# Fitting an antibody to the F-93 winged-helix protein

A tyrosine sits on one helix of the F-93 winged-helix domain-containing protein, offering a binder both an aromatic ring and a hydroxyl group. With the leucine and histidine that follow it, it marks the site addressed here by a series of antibody Fv variants. All structures and binding outcomes below are computed predictions, not measurements.

Target sequence: MKSNFLTNHALVIRAIYLHQGCNVNEALKYSGLAPNTFYKVKVELVEDGFVEEKEIQEGKIKKKKLYLTNKGKDVAQGLLCLMDALEKAGEAITEA

Starting antibody: VH: EVQLVQSGAEVKKPGESLKISCKGSGFSFNWYYIGWVRQMPGKGLEWMGIILPGYSETRYSPSFQGQVTISADKSITTAYLQWSSLKASDTAMYYCARAILFFPGYFDHWGQGTLVTVSS VL: DIVMTQTPLSSPVTLGQPASISCRSSQSLVDGDGNTLLYWLQQRPGQPPRLLIYEASNRASGVPDRFSGSGAGTDFTLKISRVEAEDVGVYYCMQGLQYPPTFGGGTKVEIK

In silico complex, binder last:
Amino acid sequence: MKSNFLTNHALVIRAIYLHQGCNVNEALKYSGLAPNTFYKVKVELVEDGFVEEKEIQEGKIKKKKLYLTNKGKDVAQGLLCLMDALEKAGEAITEA
Amino acid sequence: EVQLVQSGAEVKKPGESLKISCKGSGFSFNWYYIGWVRQMPGKGLEWMGIILPGYSETRYSPSFQGQVTISADKSITTAYLQWSSLKASDTAMYYCARAILFFPGYFDHWGQGTLVTVSS
Amino acid sequence: DIVMTQTPLSSPVTLGQPASISCRSSQSLVDGDGNTLLYWLQQRPGQPPRLLIYEASNRASGVPDRFSGSGAGTDFTLKISRVEAEDVGVYYCMQGLQYPPTFGGGTKVEIK
Repeated sequence: MKSNFLTNHALVIRAIYLHQGCNVNEALKYSGLAPNTFYKVKVELVEDGFVEEKEIQEGKIKKKKLYLTNKGKDVAQGLLCLMDALEKAGEAITEA
Repeated sequence: EVQLVQSGAEVKKPGESLKISCKGSGFSFNWYYIGWVRQMPGKGLEWMGIILPGYSETRYSPSFQGQVTISADKSITTAYLQWSSLKASDTAMYYCARAILFFPGYFDHWGQGTLVTVSS
Repeated sequence: DIVMTQTPLSSPVTLGQPASISCRSSQSLVDGDGNTLLYWLQQRPGQPPRLLIYEASNRASGVPDRFSGSGAGTDFTLKISRVEAEDVGVYYCMQGLQYPPTFGGGTKVEIK
């Protein structure tokens, strides 16, 4: 039986970390979460200072992009360390 | 403990195909970028492109777009660099390297290199 | 593309003496968070490159303190305070700010 070591918040942080400046729909896709779950998690991550939304002017259209704060990047680096440790232990990470 | 082990040297003729490999171990292969860097004889380093295996995402330097194919096999934690038709100008040392960040990126671990020689 | 220019092309030094390598970028390497995305690599003869300095001034793990990086914006310097025989090789700067990442042309350090 494989254990799920990554929380929904971790999945969103990793998705944004690996895709800095992605839009909300891209982050949803990369997280693998259901939409309602993703949006709840995203709001929490923004409120707690892990993620920021920036408006970027592209021509005449403003687009919202997602970035990790330095606090969020620190967590993302810790997540990679956890995943490296699980790989060394021979564990497959199940992400459902 | 992080290791990138590349396939052995190759001697080829122009027009032949080639696929060289870079096996990663000691880290979560799917969630790090693996890049390829060319070093022509007596020359400096050139960034060719990267892959993020967990998302099967590749990105190429404009100079190498359409010239090579970068791929990965997650089941054996291996990245590949591939030519469909080699040219003599492809003679070079090819390094794979690991990076955490796609943009911007830096390489914290390097493979030992694969020498590719293409001559008539 | 951000162009990286290194000088000198070759730096012959007497063993135990200092060496200084310059790197200039065609535009600022400071990101939106104030980090300077300039990296120094060492390539010893017959070996792959290795990371020496990250983010302009931080030594990578296992790098002796005789190596130091400095600079900001567009002008950067790698210094070796006392060159040892094992320091022979080619040194590259690299920017990690913009796609595609780009390297300087290299500076060869050799013992006179």

Antibody residues carry H: for the heavy chain or L: for the light, and are numbered sequentially along each chain. Residues without a prefix, like that tyrosine, Y17, belong to the target.

At the start, CDR-H3 rests on Y17, CDR-H1 covers the helix bearing M83 and D84, and CDR-H2 meets L18, H19 and Y30. Each trial applies swaps to the parent, the best design so far, and is judged against it.

## The heavy-chain contacts and the light-chain edge

Q: In trial 1, what does H:W31I/H:Y55V/L:G32S/L:D33N do? H:W31 lies against R14 and M83, while H:Y55 contacts H19 and Y30 and hydrogen-bonds to the Y30 backbone. L:D33 forms a salt bridge with K73, and L:G32 has no regular partner.

A: Predicted affinity decreases sharply, and the parent stays. The variant cannot be placed reliably. Small branched side chains may cover too little of the surface the rings occupied, though removing the charge could also matter.

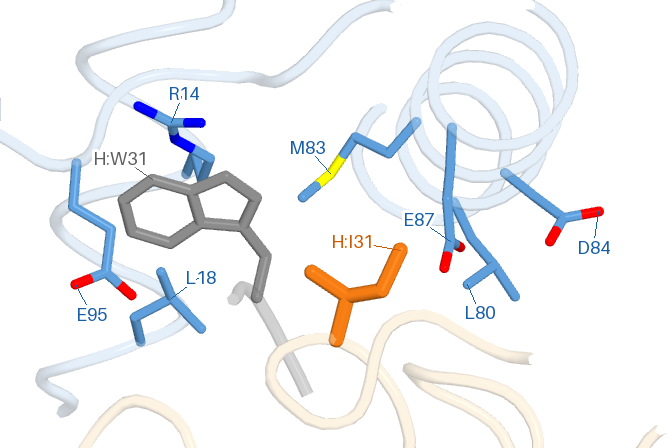
H:W31I near R14 and M83, with the old side chain gray, the new one orange and target residues blue. In every panel, a dashed line is a polar contact in that particular model; the discussion ignores those that don't recur across predictions.

Q: Trial 2 makes H:L52H/H:E57T. H:L52 leans on L18, and H:E57 hydrogen-bonds to H19 and Y30. How does the pair fare?

A: It is predicted to be strongly deleterious and is dropped. No trustworthy binding geometry emerges. Threonine is probably too short to replace glutamate's bonds, and histidine may be too polar for L18.

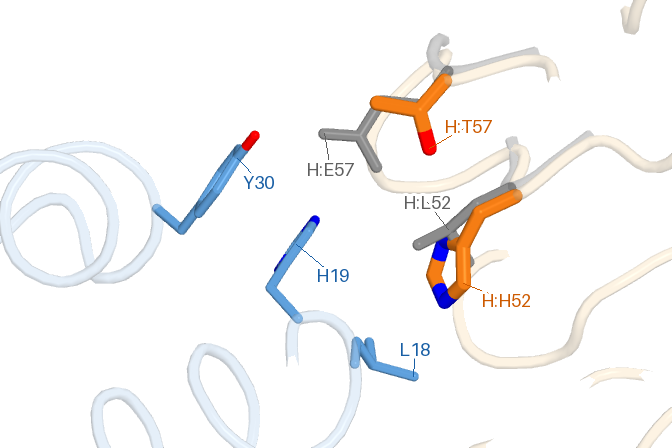
H:L52H/H:E57T laid onto the parent's pose, beside L18, H19 and Y30.

Q: H:F102 has no lasting target contact, whereas L:D33 pairs with K73. What comes of H:F102N/L:D33N in trial 3?

A: The swaps are predicted to boost binding, and this variant becomes the parent. H:N102 only grazes Y17, while L:N33 trades the salt bridge for a hydrogen bond to the L68 backbone. An amide can donate a hydrogen bond where aspartate cannot, which may help, but either swap could be responsible.

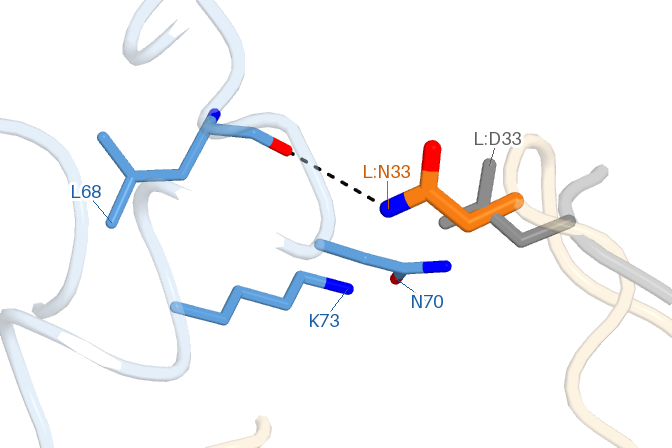
L:D33N with target residues L68, N70 and K73.

## CDR-H1, CDR-H2 and their neighbors

Q: What happens in trial 4, with H:S28I/H:W31V/H:E57Q/L:N33L? H:S28 touches M83 and bonds to D84 through its backbone, and H:W31 now reaches R14, L18, M83 and E95. H:E57 bonds to H19 and Y30, and L:N33 to the L68 backbone.

A: Predicted affinity falls steeply, so none is kept. The modelled complex is uncertain, and with so many contacts altered together, no single cause stands out.

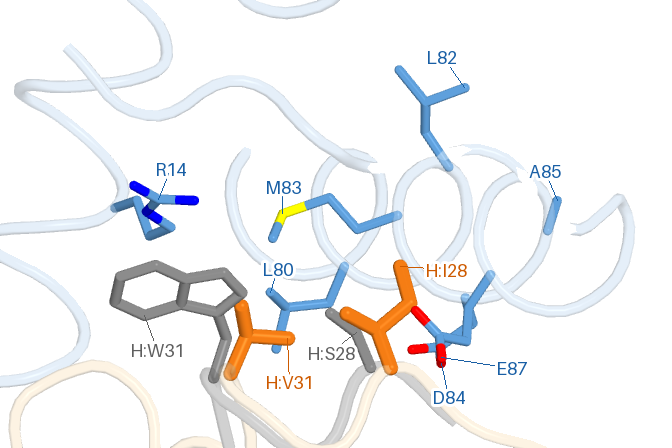
H:S28I/H:W31V overlaid on the parent's pose, near R14, M83 and D84.

Q: H:F27 just brushes D84 and E87, as H:N102 does Y17. Does H:F27V/H:N102G matter in trial 5?

A: It is predicted to diminish binding greatly, and the parent stands. No dependable placement is found, which such faint contacts do not explain. The swaps might disturb the shapes of their loops.

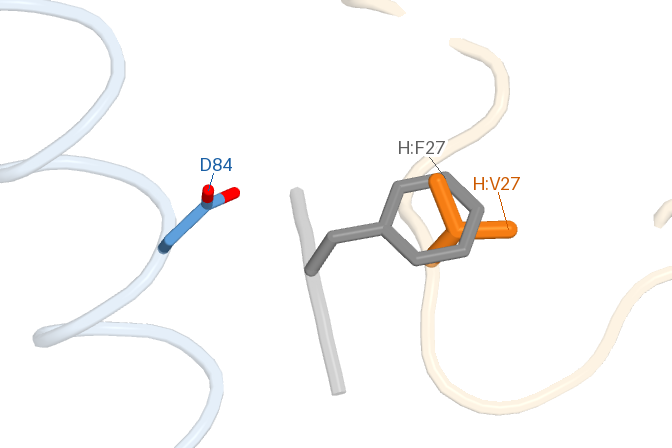
H:F27V beside the target's D84.

Q: Trial 6 tests H:W31I/H:Y55T, replacing the ring against R14 and M83 and the ring against H19 and Y30. What follows?

A: A large decrease in predicted affinity leaves the parent in place. The antibody's position becomes unclear. Threonine retains a hydroxyl, but probably cannot carry it as far as the Y30 backbone, and isoleucine lacks tryptophan's broad face.

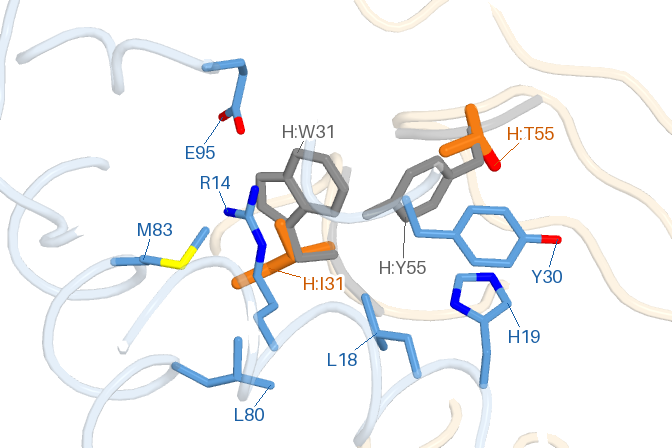
H:W31I/H:Y55T laid onto the parent's pose, among R14, H19, Y30 and M83.

Q: How about H:F27R/H:Y55W in trial 7? H:F27 skims the acidic D84 and E87, and H:Y55 nestles against H19 and Y30.

A: This pair is predicted to be highly deleterious and is set aside. There is no reliable complex to inspect. Tryptophan is aromatic but bulkier than tyrosine and lacks its hydroxyl, so it may fit poorly. Alternatively, CDR-H1 may need a ring at H:27.

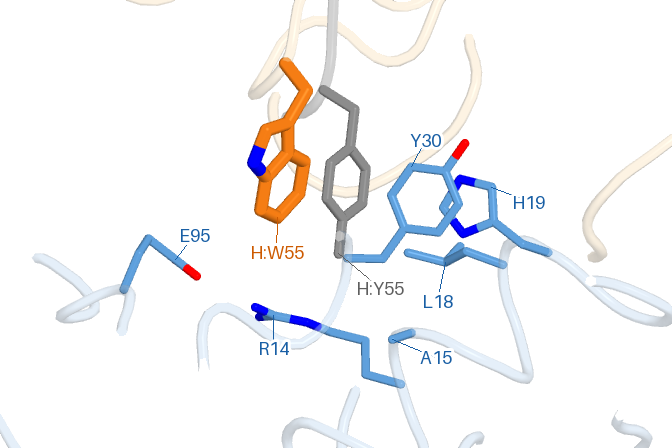
H:Y55W superimposed on the parent's pose, near R14, H19 and Y30.

Q: Trial 8 applies H:W31I/H:Y55V without trial 1's L:G32S, again replacing the rings on R14 and M83 and on H19 and Y30. What is the result?

A: Predicted affinity drops far below that of the parent, which is retained. The binding mode is unresolved. These heavy-chain swaps are thus enough for a large loss, plausibly through reduced packing, though their shares remain unknown.

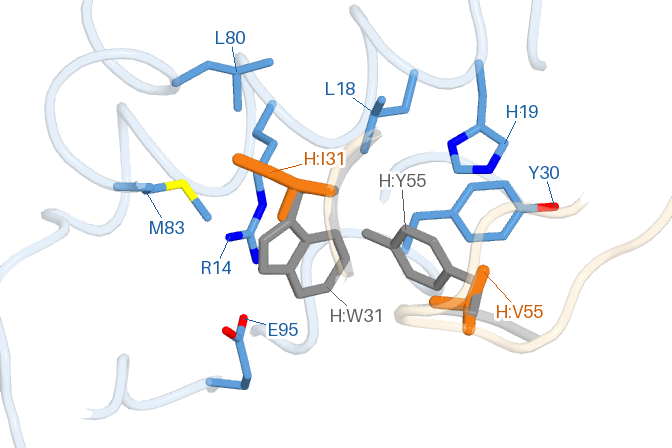
H:W31I/H:Y55V placed on the parent's pose, with R14, H19, Y30 and M83.

## CDR-H3 and the surface around Y17

Q: What does H:F27Y/H:Y33W/H:L101G/H:N102F do in trial 9? H:F27 grazes D84 and E87, and H:Y33 hydrogen-bonds to the L18 backbone. H:L101 lies against Y17, L18 and L80, while H:N102 hardly reaches Y17.

A: Predicted affinity increases greatly, and all four swaps pass into the new parent. H:Y27 and H:W33 keep their predecessors' contacts. The H:G101 backbone hydrogen-bonds to Y17, and H:F102 settles among Y17, Q20, L68 and K73. Elsewhere, L:E55 gains a salt bridge with K73.

The same phenylalanine found no steady partner beside H:L101 in the starting design. Small, flexible glycine may let the loop approach closely enough to seat the ring, although no swap is tested alone.

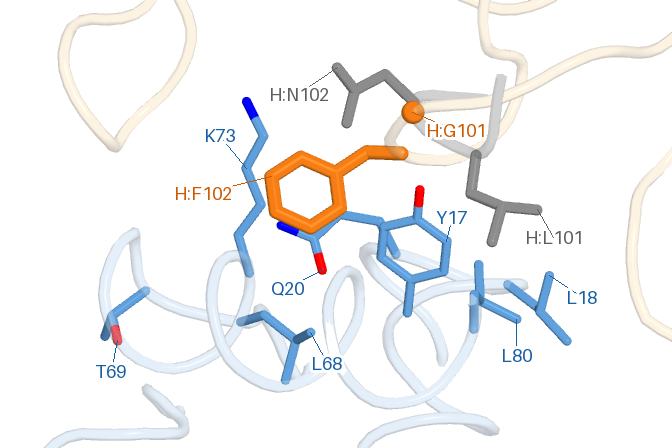
H:L101G/H:N102F amid Y17, L18, Q20, L68 and K73.

Q: In this parent, H:W31 rests on R14 and M83, and H:F103 lightly skims Y17 through Q20. Where does H:W31V/H:F103S lead in trial 10?

A: It is predicted to diminish binding severely and is not carried forward. The antibody has no well-defined position. Every variant lacking H:W31 fares similarly, suggesting that its large ring matters, though H:F103 might also support CDR-H3.

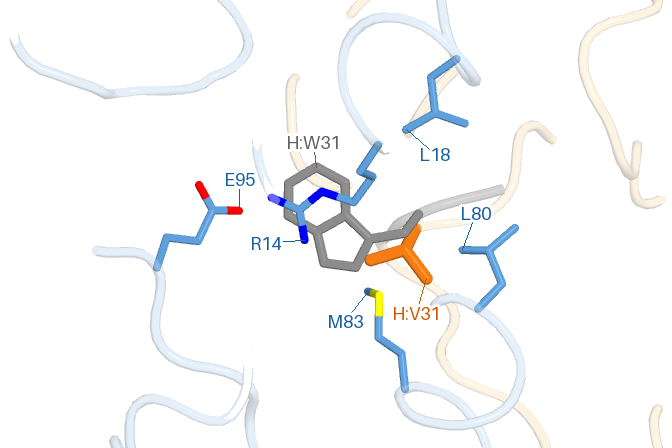
H:W31V laid onto the parent's pose, near R14, L18 and M83.

Q: Trial 11 brings H:S28H/H:F102V. H:S28 contacts M83 and D84, and H:F102 sits among Y17, Q20, L68 and K73. How does the design respond?

A: Predicted affinity decreases, so the parent remains. H:H28 keeps serine's contacts and adds E87. H:V102 still touches Y17, Q20 and K73 but misses L68, while H:F103 gains contact with H19 and a backbone-to-backbone hydrogen bond with Y17. Valine may underfill the space, at a cost the added contacts do not repay, but histidine could contribute too.

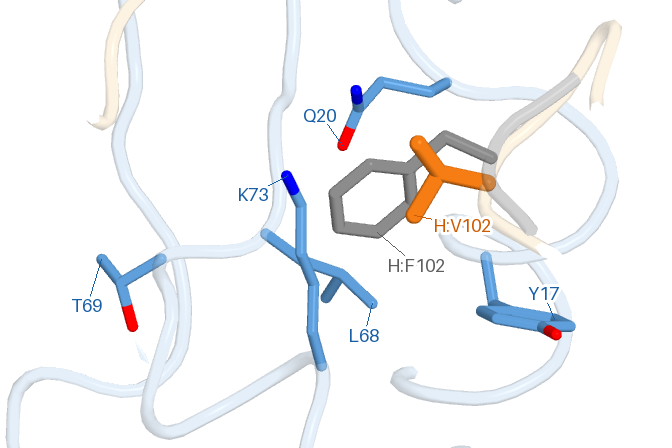
H:F102V with Y17, Q20, L68 and K73.

Q: H:Y55 contacts H19 and Y30 and bonds to the latter's backbone, while the H:G101 backbone bonds to Y17. What is the effect of H:Y55L/H:G101S in trial 12?

A: The combination is predicted to be very deleterious, and the parent holds. H:L55 keeps only the packing against Y30, and H:S101 bonds to the Y17 backbone. H:F102 gains a backbone bond with L18 but leaves Y17, Q20 and L68. New contacts of H:W31 with L18 and H:I100 with Y17 apparently do not compensate. Even a small side chain at H:101 may reshape the loop, compounding the loss of tyrosine's hydroxyl.

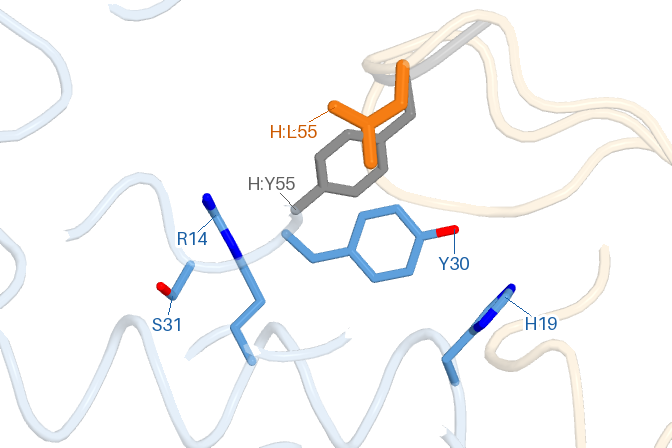
H:Y55L beside H19, Y30 and S31.

## From the L68 strand to the L18 backbone

Q: What does trial 13 show for H:G26A/L:N33L? H:G26 has no consistent target contact. L:N33 bonds to the L68 backbone and lies against T69 and N70.

A: Predicted affinity decreases heavily, and the swaps are discarded. H:A26 remains unengaged, and L:L33 touches only T69. H:F102 loses L68, and the salt bridge between L:E55 and K73 disappears. Leucine's side chain cannot hydrogen-bond, so this whole edge may loosen, though alanine could also strain CDR-H1.

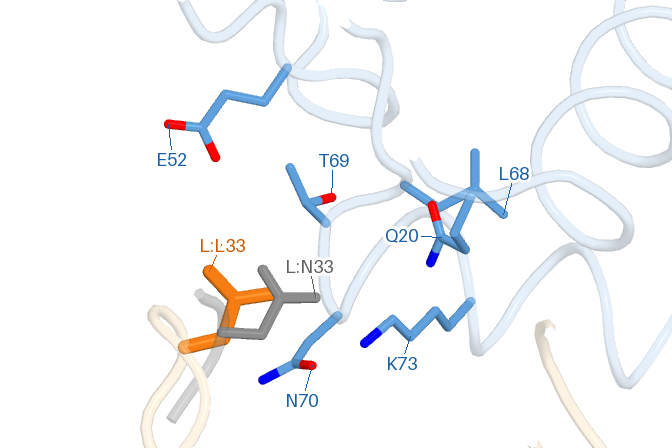
L:N33L near L68, T69, N70 and K73.

Q: H:W33 hydrogen-bonds to the L18 backbone, and the H:G101 backbone to Y17. How does H:W33L/H:G101L do in trial 14?

A: It is predicted to diminish binding sharply, leaving the parent unchanged. No credible arrangement emerges. Leucine at H:33 lacks the hydrogen-bond donor that tyrosine and tryptophan share. At H:101 it was accommodated in earlier parents, but may obstruct the present loop shape.

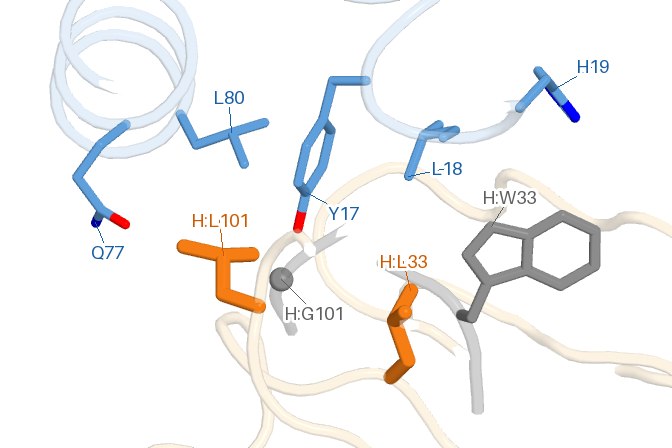
H:W33L/H:G101L around Y17, L18 and L80.

Q: Trial 15 combines H:W33Y/H:Y55T/H:G101I/L:N35I. The old residues hydrogen-bond to the L18 backbone, the Y30 backbone, Y17 and N70, respectively. What happens?

A: The set is predicted to be strongly deleterious and is not adopted. Its placement is too doubtful to read contacts from. Tyrosine at H:33 made the L18 bond before, so the other swaps seem likelier causes.

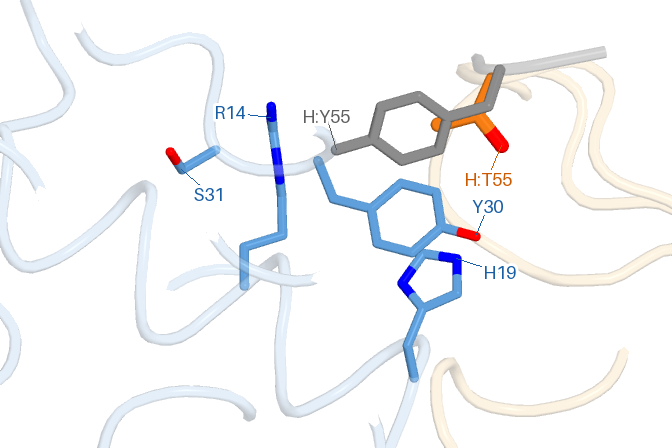
H:Y55T overlaid on the parent's pose, near H19 and Y30.

## The whole interface

The best design is that of trial 9, which differs from the start by H:F27Y/H:Y33W/H:L101G/L:D33N. Its predicted affinity is far higher than the start's, and its interface is modelled with moderate confidence.

Final antibody: VH: EVQLVQSGAEVKKPGESLKISCKGSGYSFNWYWIGWVRQMPGKGLEWMGIILPGYSETRYSPSFQGQVTISADKSITTAYLQWSSLKASDTAMYYCARAIGFFPGYFDHWGQGTLVTVSS VL: DIVMTQTPLSSPVTLGQPASISCRSSQSLVDGNGNTLLYWLQQRPGQPPRLLIYEASNRASGVPDRFSGSGAGTDFTLKISRVEAEDVGVYYCMQGLQYPPTFGGGTKVEIK

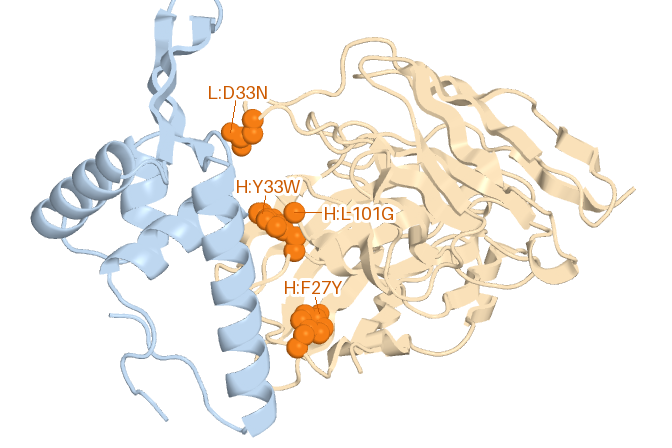
The final complex, with the target pale blue, the antibody pale orange and side chains that differ from the start as orange spheres.

The predictions favor broad aromatic side chains: H:W31 against R14 and M83, H:Y55 against H19 and Y30, and H:F102 among Y17, Q20, L68 and K73, with glycine beside it at H:101. They also favor side chains that hydrogen-bond to the target's backbone, as H:W33 does at L18, H:Y55 at Y30 and L:N33 at L68.

Around these, the favored design keeps H:S28 and H:Y32 bonded to D84, hydrophobic H:L52 on L18, and polar H:E57 at H19 and Y30. L:N35 bonds to N70, while acidic L:E55 and H:E1 meet K73 and K88.

The predictions argue against shrinking the rings, enlarging H:Y55, adding a side chain at H:101, or making the light-chain asparagines hydrophobic. Because swaps always come in groups here, each single-position preference is an inference.